# Minibinder mutations at the surface of YbgC

The target is the bacterial acyl-CoA thioester hydrolase YbgC.

Target sequence: MKVEPAEQSESIRPFSIRVRVYYEDTDAAGVVYYANYLKFMERARTDHLRSMGIHHGDQKSGENLAFVVVNADISYHKPARLDDELWVSSALPELGRSALVFEQQVRRDGAEGELLCSGRIRAACVYADSLKPRSLPAIMRVSKESN

Starting minibinder sequence: QRVLDYEELVDAQHEALRSGSYDEALAKLRRLREKASNVEVEGRGNQIEVIFDFERPRAGGAPLTRKVNRFTFDDDQ

All structures and outcomes described here are model predictions, and none comes from experiment.

## Helix 1 and strand 3

Where L17A and K67R are made together, the binder's predicted affinity slips. In the starting sequence, Leu17 of helix 1 rests against target Tyr34, while Lys67 of strand 3 only grazes target Ala72. Alanine may be too short to cover the tyrosine, but the variant cannot be placed reliably, so its contacts are unknown. The starting sequence remains the parent.

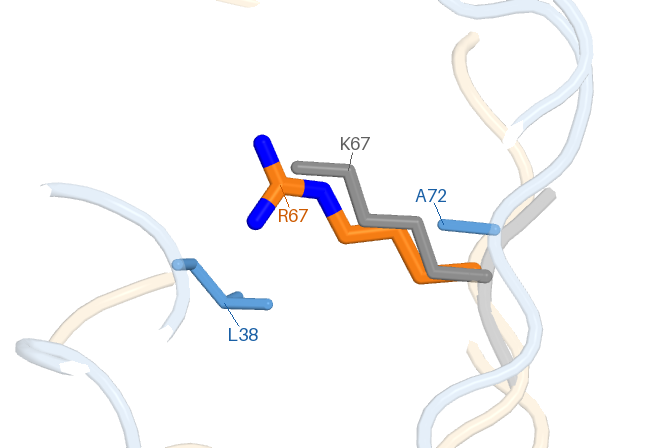
K67R near target Leu38 and Ala72, overlaid on the parent pose, with the old side chain in gray, the new one in orange and target residues in blue. Only one of the repeated predictions is pictured each time, with dashes for its possible hydrogen bonds; the text follows the consensus of the predictions, so the two can differ.

Modelled affinity after V10I and F71M stands level with that of the parent sequence. Binder Val10 lies against target Ala35, and binder Phe71 against target Tyr34 and Tyr76. Both replacements remain hydrophobic, which may explain the tolerance, although the variant's pose is uncertain. Neither is kept.

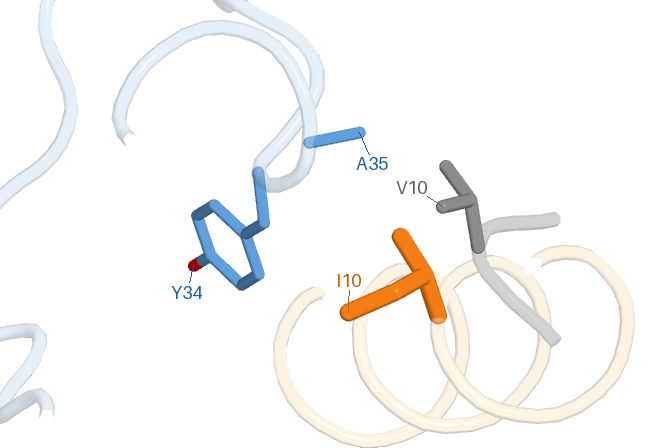
V10I beside target Tyr34 and Ala35.

The design carrying L17F and R70M is predicted to associate about as readily as the parent sequence. Binder Phe17 meets target Tyr76, Lys78 and Pro79 in place of Tyr34. On strand 3, Met70 gives up the arginine's salt bridge to target Asp73, but touches target Ser75 and retains the backbone hydrogen bonds to target Ile74 and Tyr76. The gains and losses may cancel, and the parent is unchanged.

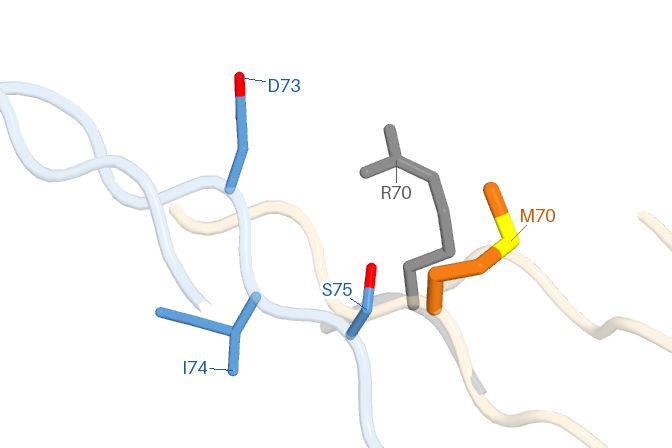
R70M with target Asp73, Ile74 and Ser75.

For V10I, H14I, L17W and R70G combined, the computed direction of binding is downward, and the design is set aside. Isoleucine cannot reproduce the hydrogen bond from binder His14 to target Asp27, tryptophan adds bulk near target Tyr34, and glycine tends to loosen a strand. Any of these could contribute, and no dependable pose is available to distinguish them.

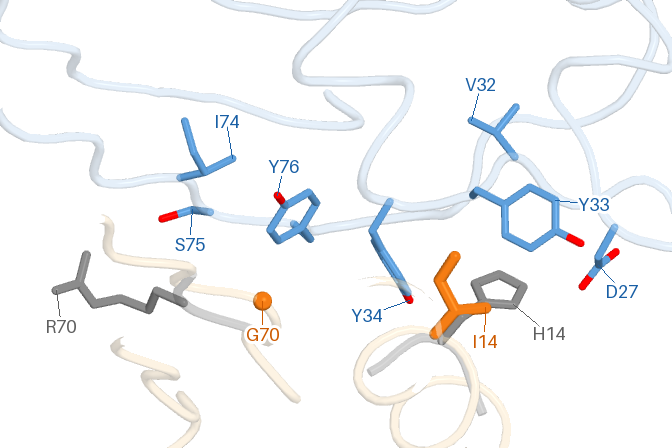
R70G and H14I overlaid on the parent pose, among target Asp27, Tyr33, Tyr34, Ile74 and Tyr76.

## Strand 3 and neighboring strand 2

The variant with P63I and L64P is expected to bind far more avidly than the parent sequence. At the start of strand 3, Pro63 has no stable partner, whereas Ile63 reaches target Val68. Binder Pro64 only brushes target Val70, as the leucine did, and Arg58 of strand 2 now contacts target Leu131. The pair plausibly positions this region to cover a hydrophobic patch, though their contributions cannot be separated. This design becomes the parent.

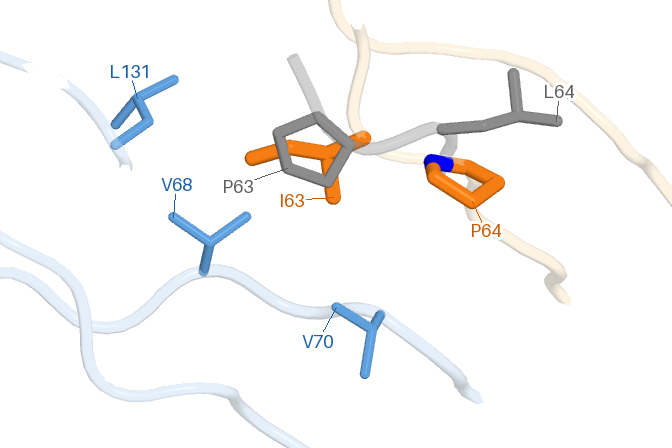
P63I and L64P with target Val68, Val70 and Leu131.

Where F71Y is made, predicted affinity is preserved. Binder Tyr71 sits against target Tyr34 and Tyr76 just as phenylalanine does, and binder Lys67 picks up a contact with target Leu38. The added hydroxyl appears to bring no benefit, so Phe71 stays.

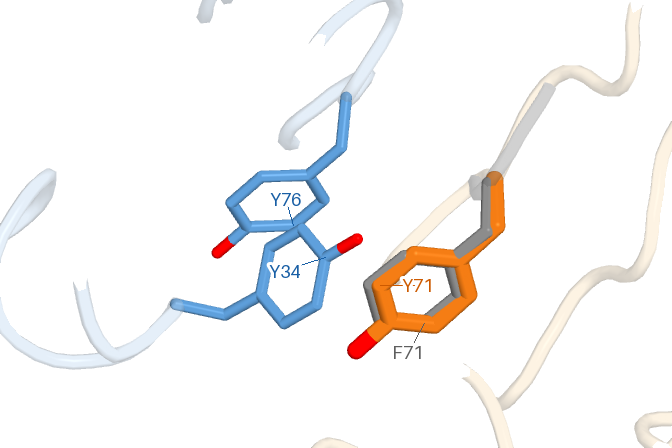
F71Y next to target Tyr34 and Tyr76.

Computed affinity after R58T and N69L matches that of the parent sequence. Binder Thr58 still touches target Leu131. Binder Leu69 loses the asparagine's hydrogen bond to target Tyr76, but stays against that residue and also reaches target Ile74. Nonpolar contact may compensate for the polar bond. Neither mutation is carried forward.

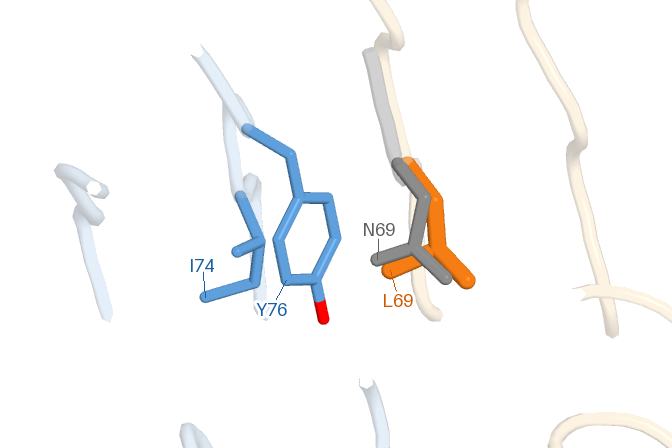
N69L with target Ile74 and Tyr76.

With I63L and K67L, the binder is predicted to associate more readily than the parent sequence. Binder Lys67 contacts target Ala72, while Leu67 spans both Ala72 and Leu38, a nonpolar pair that should suit an uncharged side chain. Binder Pro64 also settles against target Val69, Asn71 and Ala72. These gains may outweigh the losses, as binder residue 63 leaves target Val68 and only skims Val69, and binder Arg58 leaves target Leu131. Both mutations are adopted.

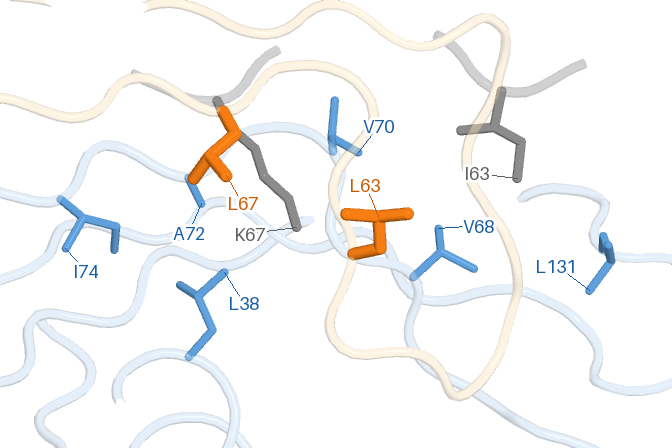
K67L and I63L with target Leu38, Val68, Val70, Ala72, Ile74 and Leu131.

## The margins of the interface

For L9F, the modelled direction of binding is upward. Neither leucine nor phenylalanine at this helix 1 position makes lasting contact with the target. Elsewhere, binder Thr65 gains a backbone hydrogen bond to target Val69 and a contact with Val70, while binder Tyr6 loses target Ala35 and Leu38. The effect is presumably indirect, and the contacts do not establish its cause. Phe9 enters the parent sequence.

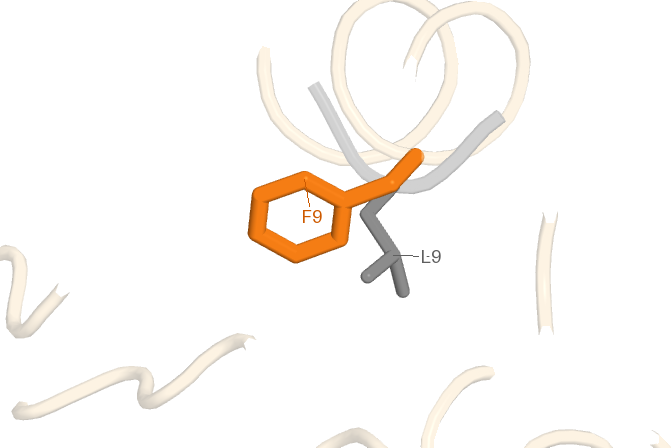
L9F, with no target residue close enough to be drawn.

The V39L and L63I variant is expected to bind more avidly than the parent sequence. Position 39, on strand 1, stays clear of the target. Binder Leu63 has only glancing contacts, whereas Ile63 lies against target Val68 and Leu131, as does binder Arg58. Binder Thr65 hydrogen-bonds to the backbone of target Val69, while binder Gly60, Ala62 and Pro64 lose contacts with target Phe67, Glu42 and Val69, respectively. The strand-favoring isoleucine probably fits this patch better, although V39L may contribute. Both are kept.

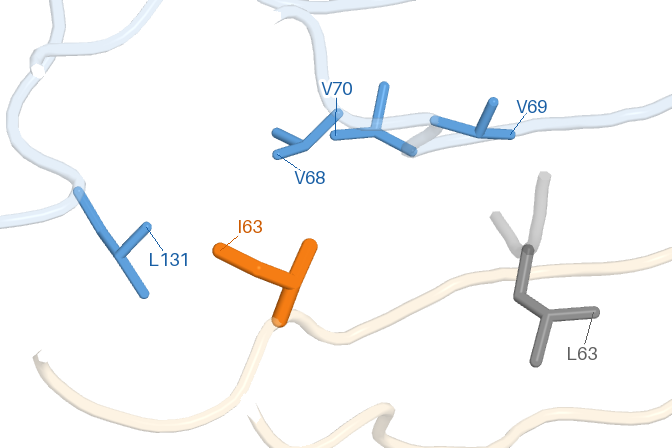
L63I with target Val68, Val69, Val70 and Leu131, the earlier binder overlaid on the new pose.

Where R56L and R66K are made, predicted affinity slips. On strand 2, Leu56 loses the arginine's faint contact with target Val69, while on strand 3, Lys66 maintains the backbone bonds to target Val70 and Ala72. The likelier cost lies nearby, where binder Arg58 and Ile63 both leave target Val68, and Arg58 also leaves Leu131. The parent keeps both arginines.

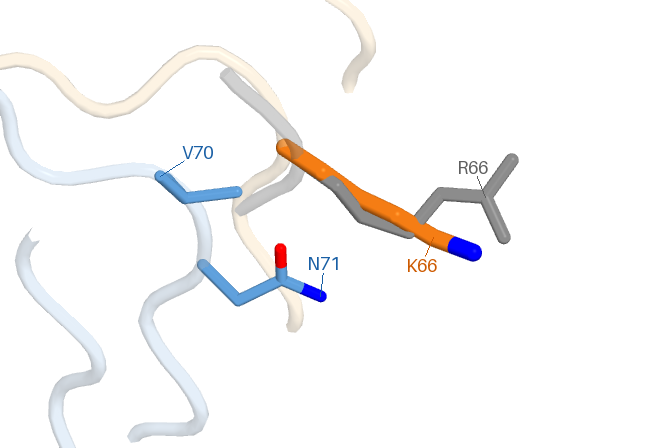
R66K beside target Val70 and Asn71.

## The helical face and the middle of strand 3

Modelled affinity after H14L and N69V stands far below that of the parent sequence. Binder His14 hydrogen-bonds to target Asp27 and lies against target Tyr33 and Tyr34, but leucine retains only Tyr33. Binder Arg18 also loses its salt bridge to Asp27, and binder Val69 touches target Tyr76 without the asparagine's hydrogen bond. Removing polar links from helix and strand together probably explains the large drop. Neither mutation is kept.

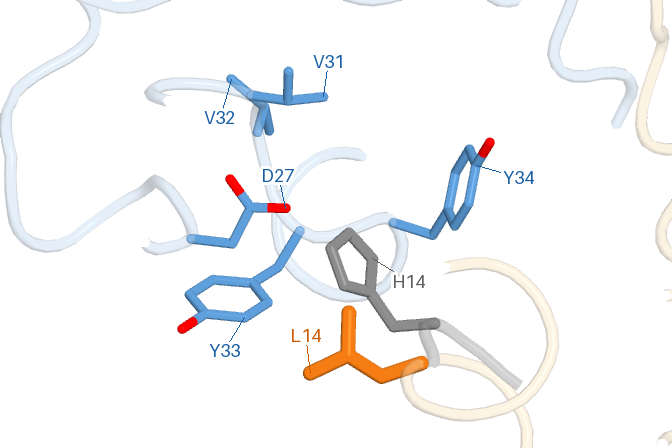
H14L with target Asp27, Val31, Val32, Tyr33 and Tyr34.

The design with L67F and R70K is predicted to associate less readily than the parent sequence, which is retained. Binder Phe67 touches the same target residues as leucine, Leu38 and Ala72, while binder Lys70 keeps its backbone bonds but lacks the salt bridge to target Asp73. Binder Thr65 gains target Val70, but binder Asn69 loses its hydrogen bond to target Tyr76, and binder Arg58 leaves target Val68. The larger ring may disturb the strand's fit, although neither mutation is tested alone.

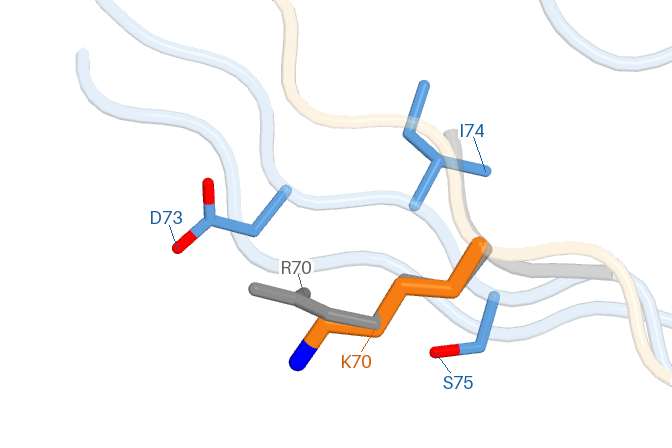
R70K with target Asp73, Ile74 and Ser75.

For H14I alone, computed binding moves downward. Binder Ile14 keeps the contacts with target Tyr33 and Tyr34 and adds a backbone hydrogen bond to the latter, but its side chain cannot bond to target Asp27. The salt bridge from binder Arg18 again disappears, as do the contacts of binder Val10 with target Ala35 and binder Arg58 with target Val68. Hydrophobic contact thus seems insufficient beside this aspartate, and His14 stays.

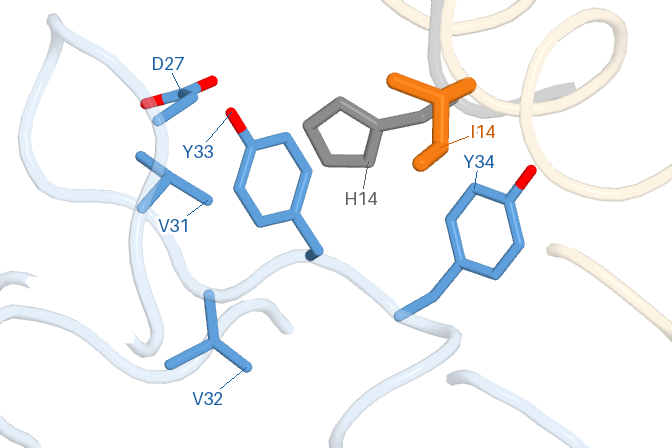
H14I with target Asp27, Val31, Val32, Tyr33 and Tyr34.

The variant combining V10M, A12L, T65V and V68T is expected to bind more avidly than the parent sequence. In helix 1, the longer Met10 reaches target Tyr34 as well as Ala35, while position 12 remains out of contact. In strand 3, Val65 loses the threonine's hydrogen bond and only grazes target Val69 and Val70. Binder Thr68 preserves the backbone bonds to target Ala72 and Ile74 and the contact with Asp73. The methionine's reach is a plausible source of the gain, but it is not isolated. All four mutations are carried forward.

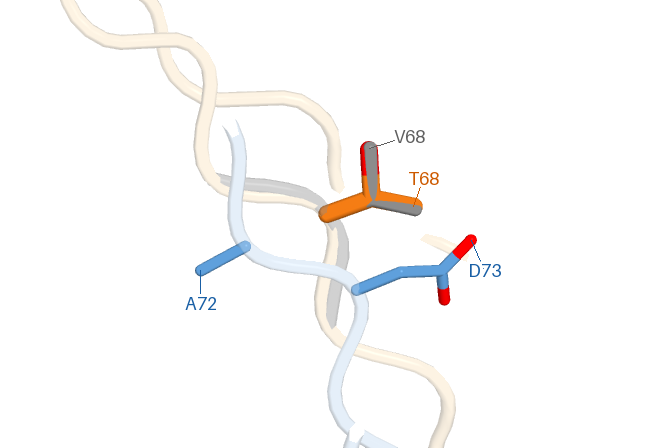
V68T next to target Ala72 and Asp73.

## The paired strand edge

Where G61K, R66D, R70M and T72S are made, predicted affinity falls steeply and the binder adopts a different pose. Binder residues 66, 70 and 72 all lose their backbone bonds to the target strand running from Val70 to Tyr76. Binder Met70 merely brushes target Val70, and binder Lys61 lacks the glycine's slight contact with target Leu131. Aspartate and serine favor strands less than the residues they replace, which may undermine the pairing, but no single cause can be assigned. The design is dropped.

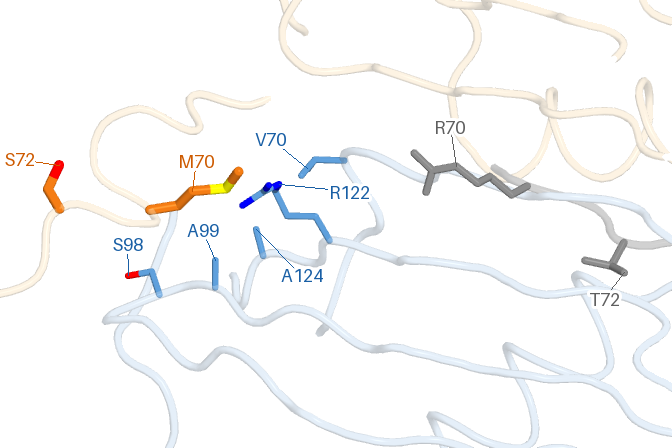
R70M and T72S with target Val70, Ser98, Ala99, Arg122 and Ala124, the earlier binder overlaid on the new pose.

Computed affinity after T68M stands level with that of the parent sequence. Binder Met68 makes the same backbone bonds to target Ala72 and Ile74 and still touches Asp73, while binder Arg70 gains a hydrogen bond to target Ser75. Position 68 appears to act mainly through its backbone, and threonine is retained.

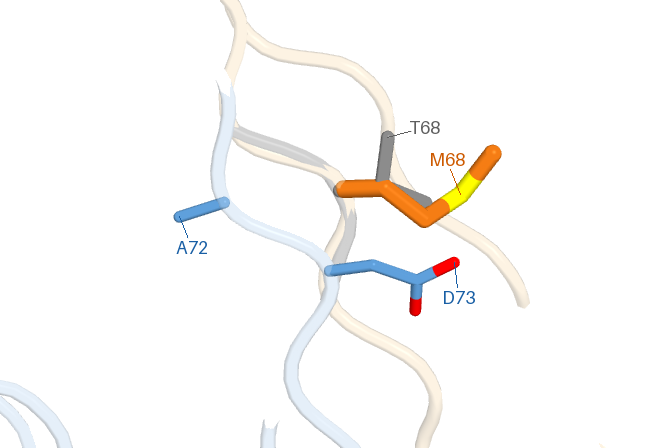
T68M next to target Ala72 and Asp73.

With R70Q and D74E, the binder is predicted to associate as readily as the parent sequence. Binder Gln70 keeps the backbone bonds and the contact with target Ser75, but not the salt bridge to target Asp73. In the following binder loop, Glu74 pairs with target Lys78 as aspartate does. Binder Asn69 loses its hydrogen bond to target Tyr76 at no evident net cost. The parent is unchanged.

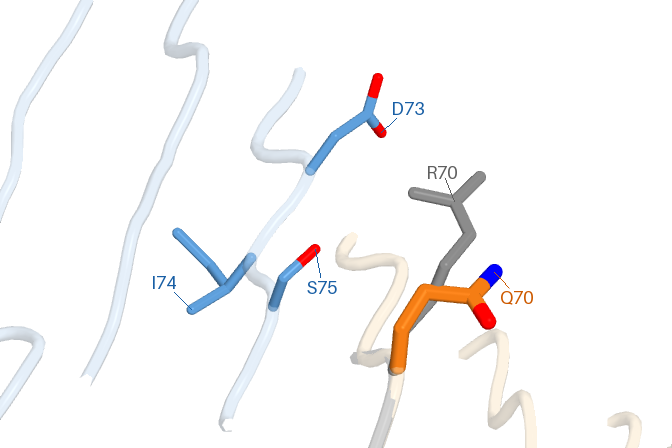
R70Q with target Asp73, Ile74 and Ser75.

For R70T, modelled binding moves in neither direction. Binder Thr70 retains the backbone bonds to target Ile74 and Tyr76 while giving up the Asp73 salt bridge and the Ser75 contact. Binder Thr68 now hydrogen-bonds to target Asp73, perhaps in compensation. The salt bridge therefore appears dispensable, although Arg70 stays in the parent.

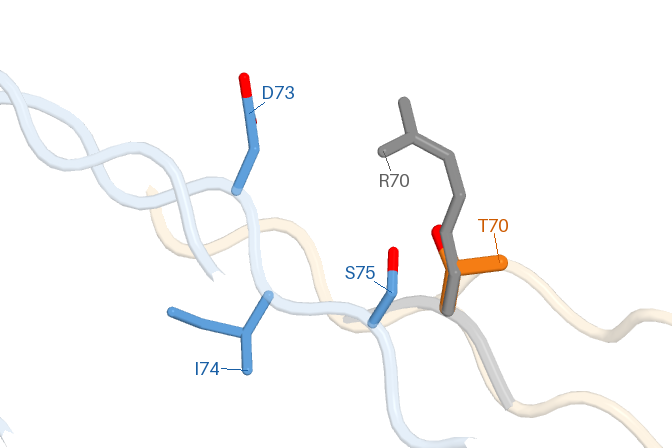
R70T with target Asp73, Ile74 and Ser75.

## The complex as a whole

The best design differs from the start by L9F, V10M, A12L, V39L, P63I, L64P, T65V, K67L and V68T. It is predicted to bind far better than the starting sequence, and its interface is modelled with confidence.

Final minibinder sequence: QRVLDYEEFMDLQHEALRSGSYDEALAKLRRLREKASNLEVEGRGNQIEVIFDFERPRAGGAIPVRLTNRFTFDDDQ

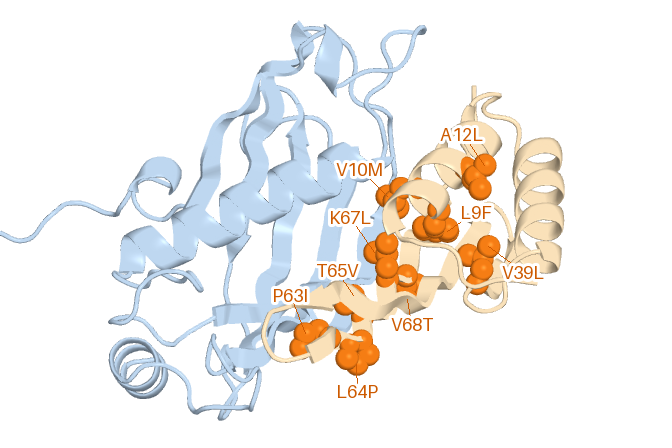
The whole final complex, with the target in pale blue, the binder in pale orange and side chains that differ from the start as orange spheres.

## What the predictions favor against YbgC

The predictions favor a binder strand that pairs with the target from Val70 to Tyr76, using the backbone of binder positions 66, 68, 70 and 72. Side chains at 68 and 70 have latitude, with threonine or methionine tolerated at 68 and arginine, glutamine or threonine at 70. An acidic residue at binder position 74 complements target Lys78.

Around this pairing, the favored side chains are mostly nonpolar. Binder Ile63, together with Arg58, covers target Val68 and Leu131, and binder Leu67 lies against target Leu38 and Ala72. Phenylalanine or tyrosine at binder position 71 meets target Tyr34 and Tyr76, the latter also contacted by binder Asn69. From helix 1, Tyr6, Met10 and Leu17 cover target Leu38, Ala35 and Tyr34, while His14 supplies a polar partner for target Asp27.

The clearest change to avoid is an aliphatic residue at binder position 14. With less certainty, since these mutations appear only in combinations, the predictions also disfavor alanine or tryptophan at 17, phenylalanine at 67, residues that weaken the paired strand, and changes that draw the binder away from target Val68 and Leu131.